Biochemist: This site mixes exposed aliphatic and aromatic side chains with acidic loops and arginines, so a binder must cover greasy surface without stranding charges away from water. The target is a nucleoside diphosphate kinase regulator from Burkholderiaceae: MTATKTNTATLYLTELDVTRLERIASRADSAQLEDMLDSLLARATIVAPEEIPTDVVTMNTRLVCNLPGEQAPRNWTLVYPDAADFDAGRLSVLSPVGQALLGARAGQTVSYRLPDGREQQVSVAGIAFQPEASGQYTL

The starting minibinder has 75 residues: SNEDLLLFYIYPPGKDALEFFEPMMDLQKIFSNRPDEKDLKELTEILKEIKEKRSDASIEKFKEFVKKVKKKKKQ

Predicted starting complex, target first:
């Protein structure tokens, strides 16, 4: 059986978020999106929405982020593509930064690649609103 | 600016977001070694157009740009 002695960084995803992402990947007919999702799921512990830790970035979570070189934090909500709205701070999970944020924990720093080839870091300073922590398990 | 580039990483909503995904992932692989300045300027203008117009034509410009850069790299 698979050895699981490295439990220092558990990636949690809710069952609902996985189901919705799988539906998007199936409808998109995109090998790269399916590959991204498969890689994510291989690392994930999938739990019921009621069981997700309150410090996890789930879909529709509003988070406070810090970027290197910026004094003011950024407020983003991680959303599915059809709800994306940059001016409202609604960041698509399909974007590279959104992909890096899904499943991150408050206090973690994650990395993503800018279109110009640079790697950028973003720190999750906090969770301002997690639907599951508010009892909204199907938001 | 660099913030403008980060901002353009926000995918357009709906069906256009899905069409945008594959070329953006391809571009990330290509630009892992720093794009030349001309390509970066062209990309910036295309992404600004996508942000402002959200049209099929602007997304097609992006797809064609990625194909051009991908072909140039393979040479």
């Amino acid at each position: 059986m698979t050895a699981t002695k490295t439990n220092t960084a558990t990636l949690y995803l809710t069952e609902l978020d996985v189901t919705r992402l799988e539906r998007i990947a199936s409808r998109a007919d995109s090998a790269q999106l399916e590959d991204m999702l498969d890689s994510l799921l291989a690392r994930a512990t999938i739990v019921a929405p009621e069981e997700i830790p309150t410090d996890v970035v789930t879909m529709n979570t509003r988070l406070v982020c810090n970027l290197p070189g910026e004094q003011a934090p950024r407020n983003w909500t991680l959303v599915y593509p059809d709800a994306a709205d940059f001016d409202a701070g609604r960041l698509s999970v399909l974007s590279p930064v959104g992909q890096a944020l899904l499943g991150a924990r408050a206090g973690q720093t994650v990395s993503y690649r800018l279109p110009d080839g640079r790697e950028q870091q973003v720190s999750v300073a906090g969770i301002a609103f997690q639907p599951e922590a508010s009892g909204q398990y199907t938001l | 600016s660099n913030e403008d580039l980060l901002l353009f990483y926000i995918y357009p909503p709906g069906k256009d977001a899905l069409e945008f995904f594959e070329p953006m992932m391809d571009l990330q692989k290509i630009f892992s070694n720093r794009p030349d300045e001309k390509d970066l300027k062209e990309l910036t203008e295309i992404l600004k157009e996508i942000k402002e117009k959200r049209s099929d034509a602007s997304i097609e410009k992006f797809k064609e740009f990625v194909k051009k850069v991908k072909k140039k790299k393979k040479q």

Structural biologist: Every structure and outcome here is computed rather than measured. Each variant makes substitutions in the incumbent, the best binder so far.

Biochemist: What do Pro13Lys and Lys29Arg do?

Structural biologist: Predicted affinity holds about level, so the starting design stays. Pro13 only grazes the target, whereas Lys13 rests against its Asp85. Arg29, however, loses Lys29's hydrogen bond to target Gln32. The effects may cancel.

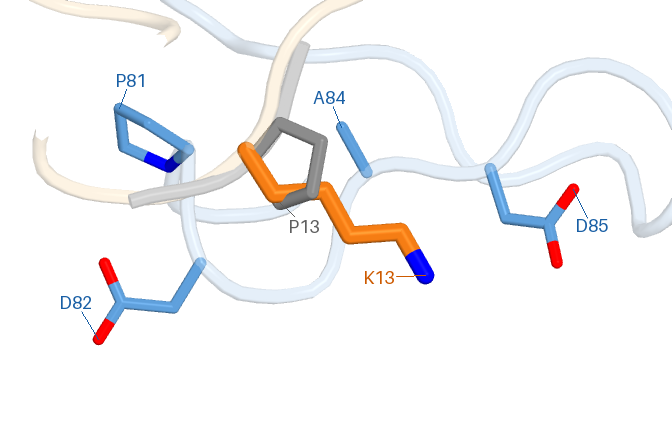
Pro13Lys near target Pro81, Asp82, Ala84 and Asp85, with the old side chain gray, the new one orange and target residues blue. In every panel, a dashed line is a polar contact in that particular model; a bond that most other predictions lack is treated as absent in the text.

Biochemist: And Tyr9Leu with Phe31Leu?

Structural biologist: Predicted affinity rises, making this the incumbent. In the first helix, Tyr9 lies against target Pro96 and Pro115, while Leu9 sits among target Trp76, Phe86, Val97 and Tyr112. That hydrophobic cluster plausibly suits leucine, though neither substitution is tested alone. Loop residue 31 keeps target Asp116 but gives up target Pro115.

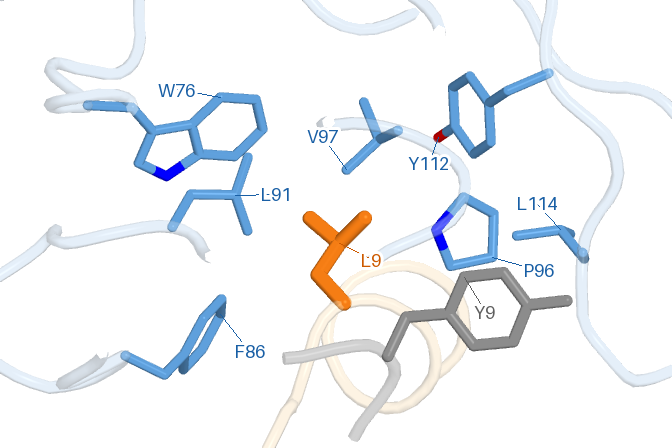
Tyr9Leu with target Trp76, Phe86, Pro96, Val97 and Tyr112.

Biochemist: What about Pro12Ser and Glu22Arg?

Structural biologist: They are expected to hurt badly, and the binder cannot be placed reliably. Pro12 has no lasting contact, but Glu22, in the second helix, hydrogen-bonds to target Ser30 and Gln32. Arginine probably cannot replace that acceptor, and serine may loosen the loop.

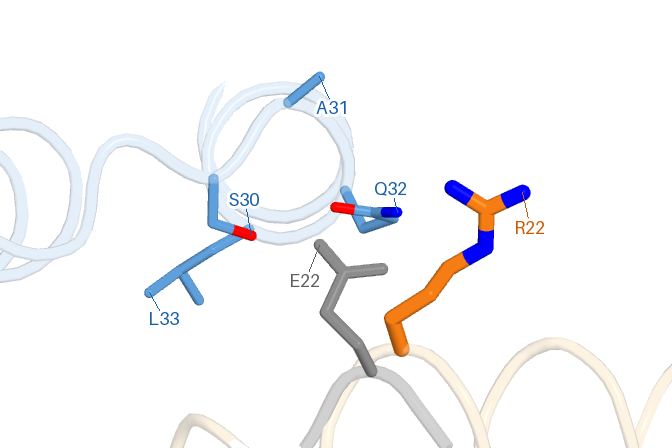
Glu22Arg beside target Ser30, Ala31, Gln32 and Leu33.

Biochemist: Glu22Phe with Lys29Asp?

Structural biologist: Predicted affinity falls steeply, leaving no dependable binding mode. Lys29 only brushes target Gln32 in the incumbent, so I suspect the loss of Glu22's hydrogen bonds, which a phenyl ring cannot make.

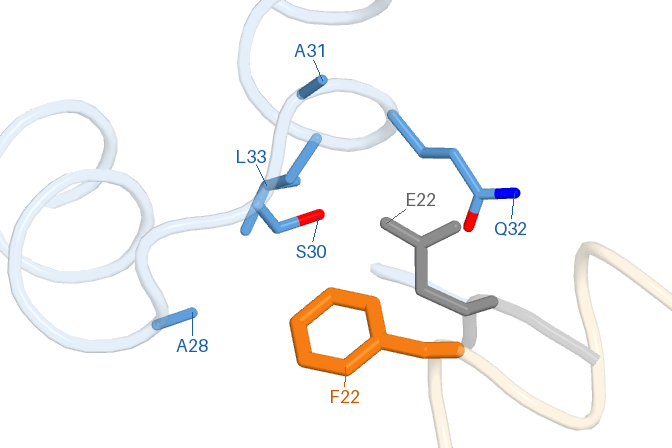
Glu22Phe near target Ala28, Ser30 and Gln32.

Biochemist: How do Phe8Tyr and Tyr11Arg fare?

Structural biologist: Predicted affinity falls, and the binder shifts. Residue 8 moves from target Leu114, Pro115 and Asp116 to target Trp76, Leu91 and Val97. Tyr11 covers target Ser92 and Leu94 through Pro96, but Arg11 turns to target Asp82 and Ala84, perhaps drawn by the negative charge.

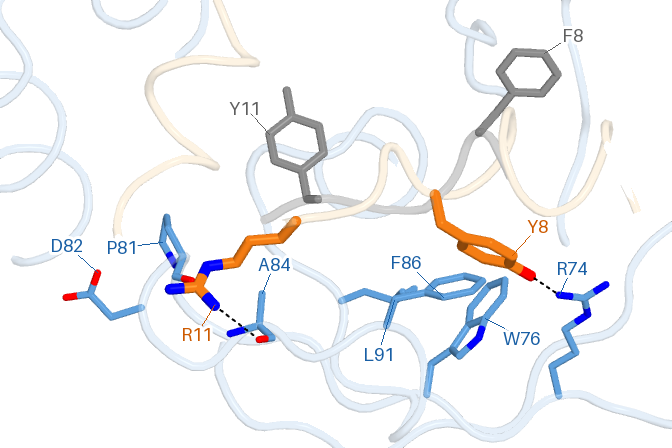
Tyr11Arg and Phe8Tyr with target Trp76, Asp82, Ala84 and Leu91.

Biochemist: Ala17Tyr and Phe21Asn?

Structural biologist: A large loss is predicted, with the binder's position unresolved. Asparagine removes the ring lying against target Gln32 and Leu33, and tyrosine may crowd target Pro81 and Leu94, which Ala17 just reaches.

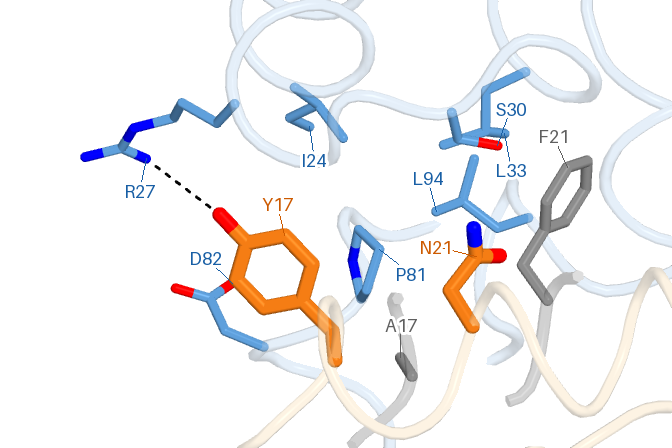
Phe21Asn and Ala17Tyr near target Leu33, Pro81 and Leu94.

Biochemist: What happens with Gly14Val and Leu18Phe?

Structural biologist: Predicted affinity drops sharply. Phe18 keeps target Ala28 and adds target Ile24 and Leu94, but Val14 loses glycine's backbone hydrogen bond to target Pro81. The loop may need a conformation that branched valine resists.

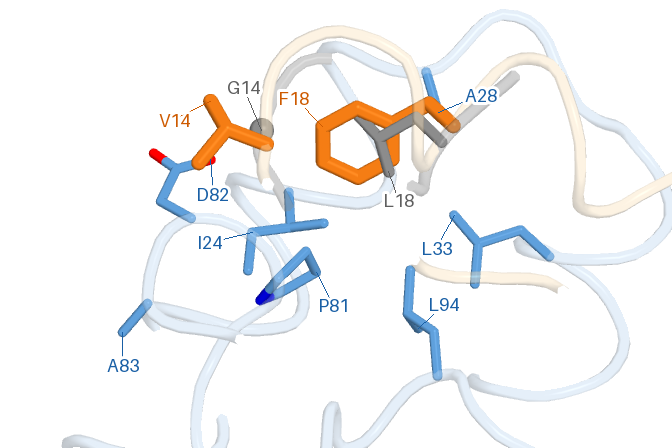
Leu18Phe and Gly14Val with target Ile24, Ala28, Pro81 and Leu94.

Biochemist: Leu6Lys, Phe8Ser, Tyr11Pro and Leu31Phe together?

Structural biologist: The set is expected to hurt. Lys6 loses contact with target Arg74, possibly through repulsion. Ser8 retains only target Pro115, and Pro11 only target Ser92, so less hydrophobic surface seems to be covered. Residue 31 meets target Asp116 either way.

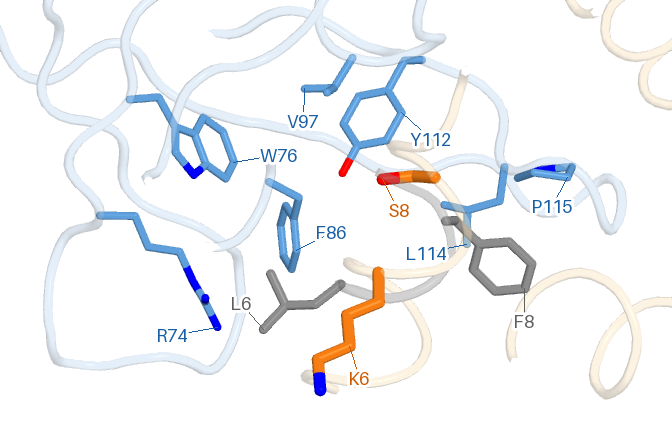
Phe8Ser and Leu6Lys with target Arg74, Phe86, Leu114 and Pro115.

Biochemist: And Phe8Tyr paired with Leu27Lys?

Structural biologist: Predicted affinity plunges, and no trustworthy complex emerges. Phe8 leans on target Pro115 and Leu27 skims it, so both substitutions bring polar groups toward a nonpolar patch. Both variants with Tyr8 lose, which casts suspicion on its hydroxyl without isolating it.

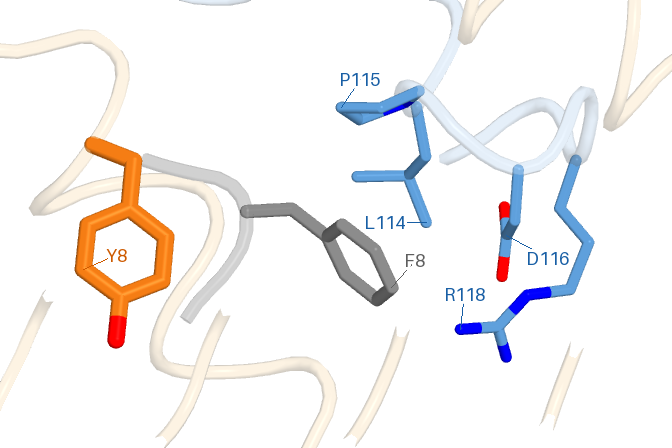
Phe8Tyr, with the variant laid onto the earlier design's pose, near target Leu114, Pro115, Asp116 and Arg118.

Biochemist: Tyr11Leu with Phe21His?

Structural biologist: This is expected to hurt greatly, and the docking becomes uncertain. Leucine cannot make Tyr11's hydrogen bond to the backbone of target Leu94, while histidine puts a more polar ring by target Leu33. Either could be responsible.

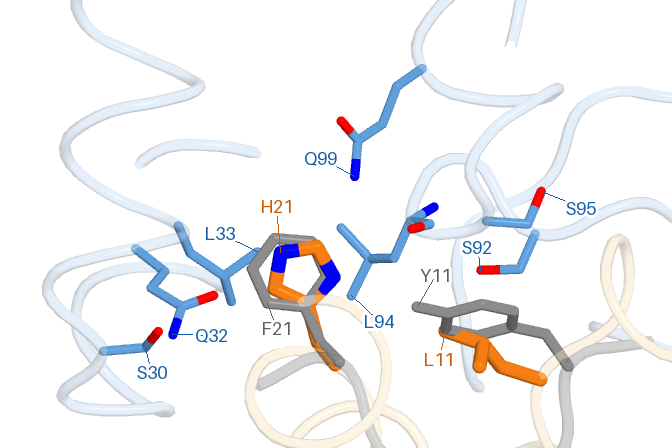
Tyr11Leu and Phe21His with target Gln32, Leu33, Leu94 and Ser95.

Biochemist: What of Asn2Asp and Pro13Phe?

Structural biologist: Predicted affinity declines. Residue 2 has no stable contact before or after, and Phe13 abandons proline's contact with target Ala84. The binder shifts, taking its Leu9 off target Trp76 and Phe86, perhaps because the loop accommodates the ring poorly.

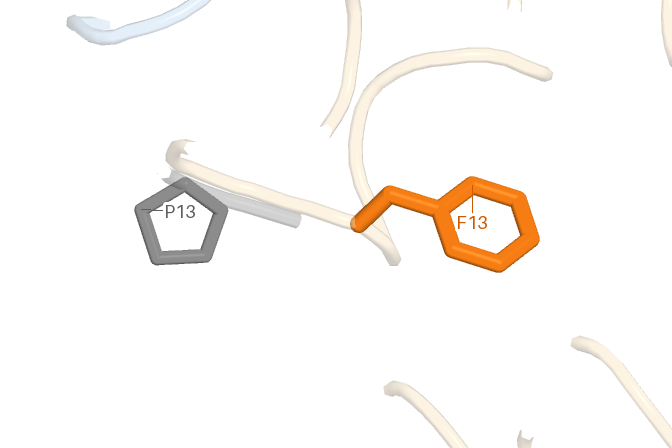
Pro13Phe, with the old binder laid onto the new pose and no target residue close enough to draw.

Biochemist: Gly14Ile and Met25Tyr?

Structural biologist: Predicted affinity falls a long way, with no credible placement. As with valine, branching at position 14 may disrupt the backbone bond to target Pro81. Tyrosine could also be too bulky where Met25 grazes target Gln32 and Gln99.

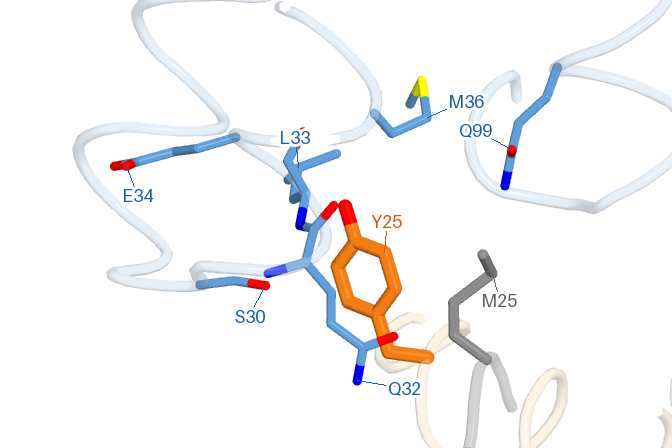
Met25Tyr, with the variant laid onto the earlier design's pose, near target Gln32, Met36 and Gln99.

Biochemist: How about Leu6Glu, Ile10His, Tyr11Val and Leu18Ile?

Structural biologist: Predicted affinity rises substantially, and all four enter the incumbent. Glu6 keeps target Phe86 and turns a simple contact with target Arg74 into a salt bridge. His10 eases off target Phe86, Val11 holds target Leu94 and Ser95 without tyrosine's hydrogen bond, and Ile18 stays on target Ala28. The binder's Phe21 also gains target Met36 and Leu94. The charge pairing is an attractive explanation, but the credit belongs to the set.

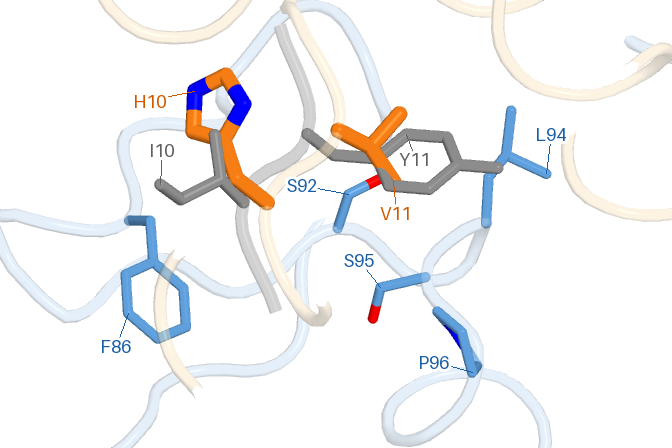
Tyr11Val and Ile10His with target Phe86, Ser92, Leu94 and Ser95.

Biochemist: Val11Asn with Arg34Asp?

Structural biologist: They are expected to hurt severely. Asn11 lets go of target Leu94, probably being too polar for it. In the loop after the second helix, Arg34 forms a salt bridge with target Asp116, whereas Asp34 has no steady partner and may be repelled.

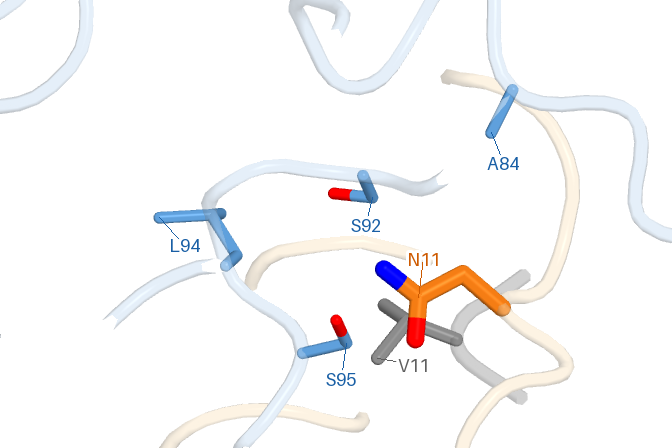
Val11Asn near target Ala84, Ser92, Leu94 and Ser95.

Biochemist: Leu9Ile and Ile18Met?

Structural biologist: Predicted affinity falls heavily, and the arrangement is no longer well defined. Leu9's fit among target Trp76, Phe86, Val97 and Tyr112 may depend on where the side chain branches, or methionine may sit poorly against target Ala28. Hydrophobicity alone seems insufficient.

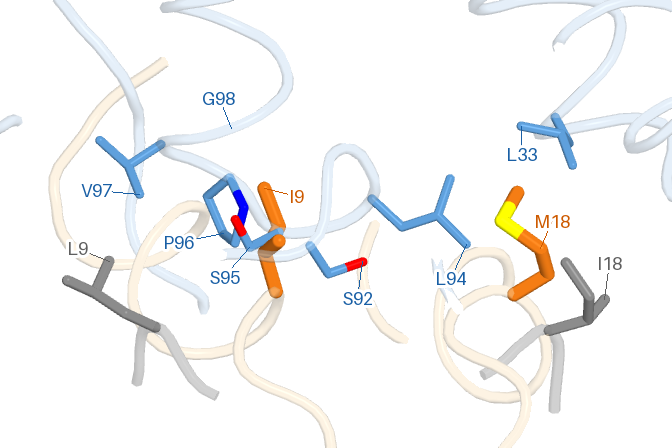
Leu9Ile and Ile18Met, with the variant laid onto the earlier design's pose, near target Leu33, Leu94, Pro96 and Val97.

Biochemist: And Ala17Gly with Lys67Glu?

Structural biologist: The pair is expected to help, and it is carried forward. Ala17 rests on target Pro81, while Gly17 merely skims target Leu94. Residue 67, in the fourth helix, has no stable contact in either form. Elsewhere, His10 gains target Phe86, Val11 target Ser92, and Met25 target Gln32. Removing the methyl may let the binder settle, but the substituted residues' own contacts don't explain the gain.

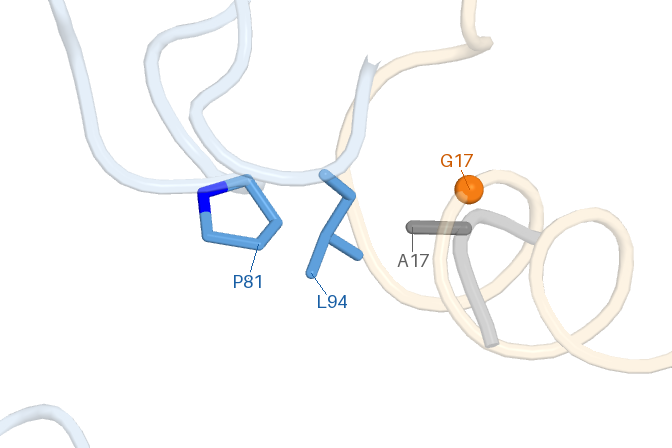
Ala17Gly beside target Pro81 and Leu94.

Biochemist: Which design comes out best overall?

Structural biologist: That one, with a confidently modelled interface and predicted affinity far above the start. It carries Leu6Glu, Tyr9Leu, Ile10His, Tyr11Val, Ala17Gly, Leu18Ile, Phe31Leu and Lys67Glu: SNEDLELFLHVPPGKDGIEFFEPMMDLQKILSNRPDEKDLKELTEILKEIKEKRSDASIEKFKEFVEKVKKKKKQ

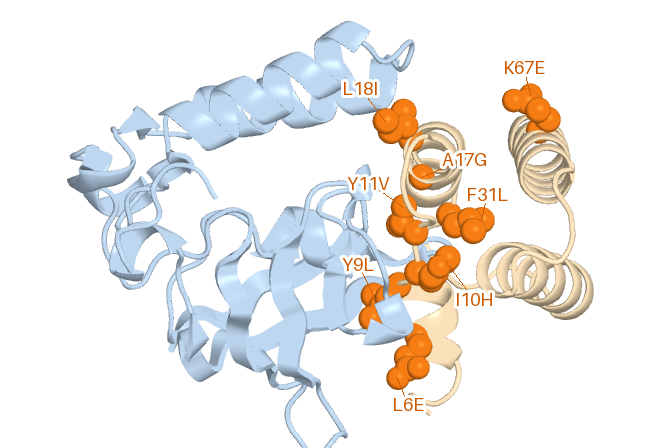
The whole final complex, with the target pale blue, the binder pale orange and side chains that differ from the start as orange spheres.

Biochemist: So what does this target want from a binder?

Structural biologist: No substitution appears alone, so each preference is an inference. The predictions favor well-fitted hydrophobic side chains: Leu9 in the cluster around target Trp76, Phe8 on target Leu114 and Pro115, compact Val11 on target Leu94, and Phe21 against target Leu33 and Met36. Around them, they favor matched polar partners: Glu6 for target Arg74, Arg34 for target Asp116, and Glu22 for target Ser30 and Gln32. Glycine suits binder position 14, whose backbone bonds to target Pro81, and position 17.

They disfavor bulk at binder positions 14 and 17, added polarity at 8, 11 and 21, and losing the acid at 22 or the base at 34. Even conservative swaps at 9 and 18 call for caution.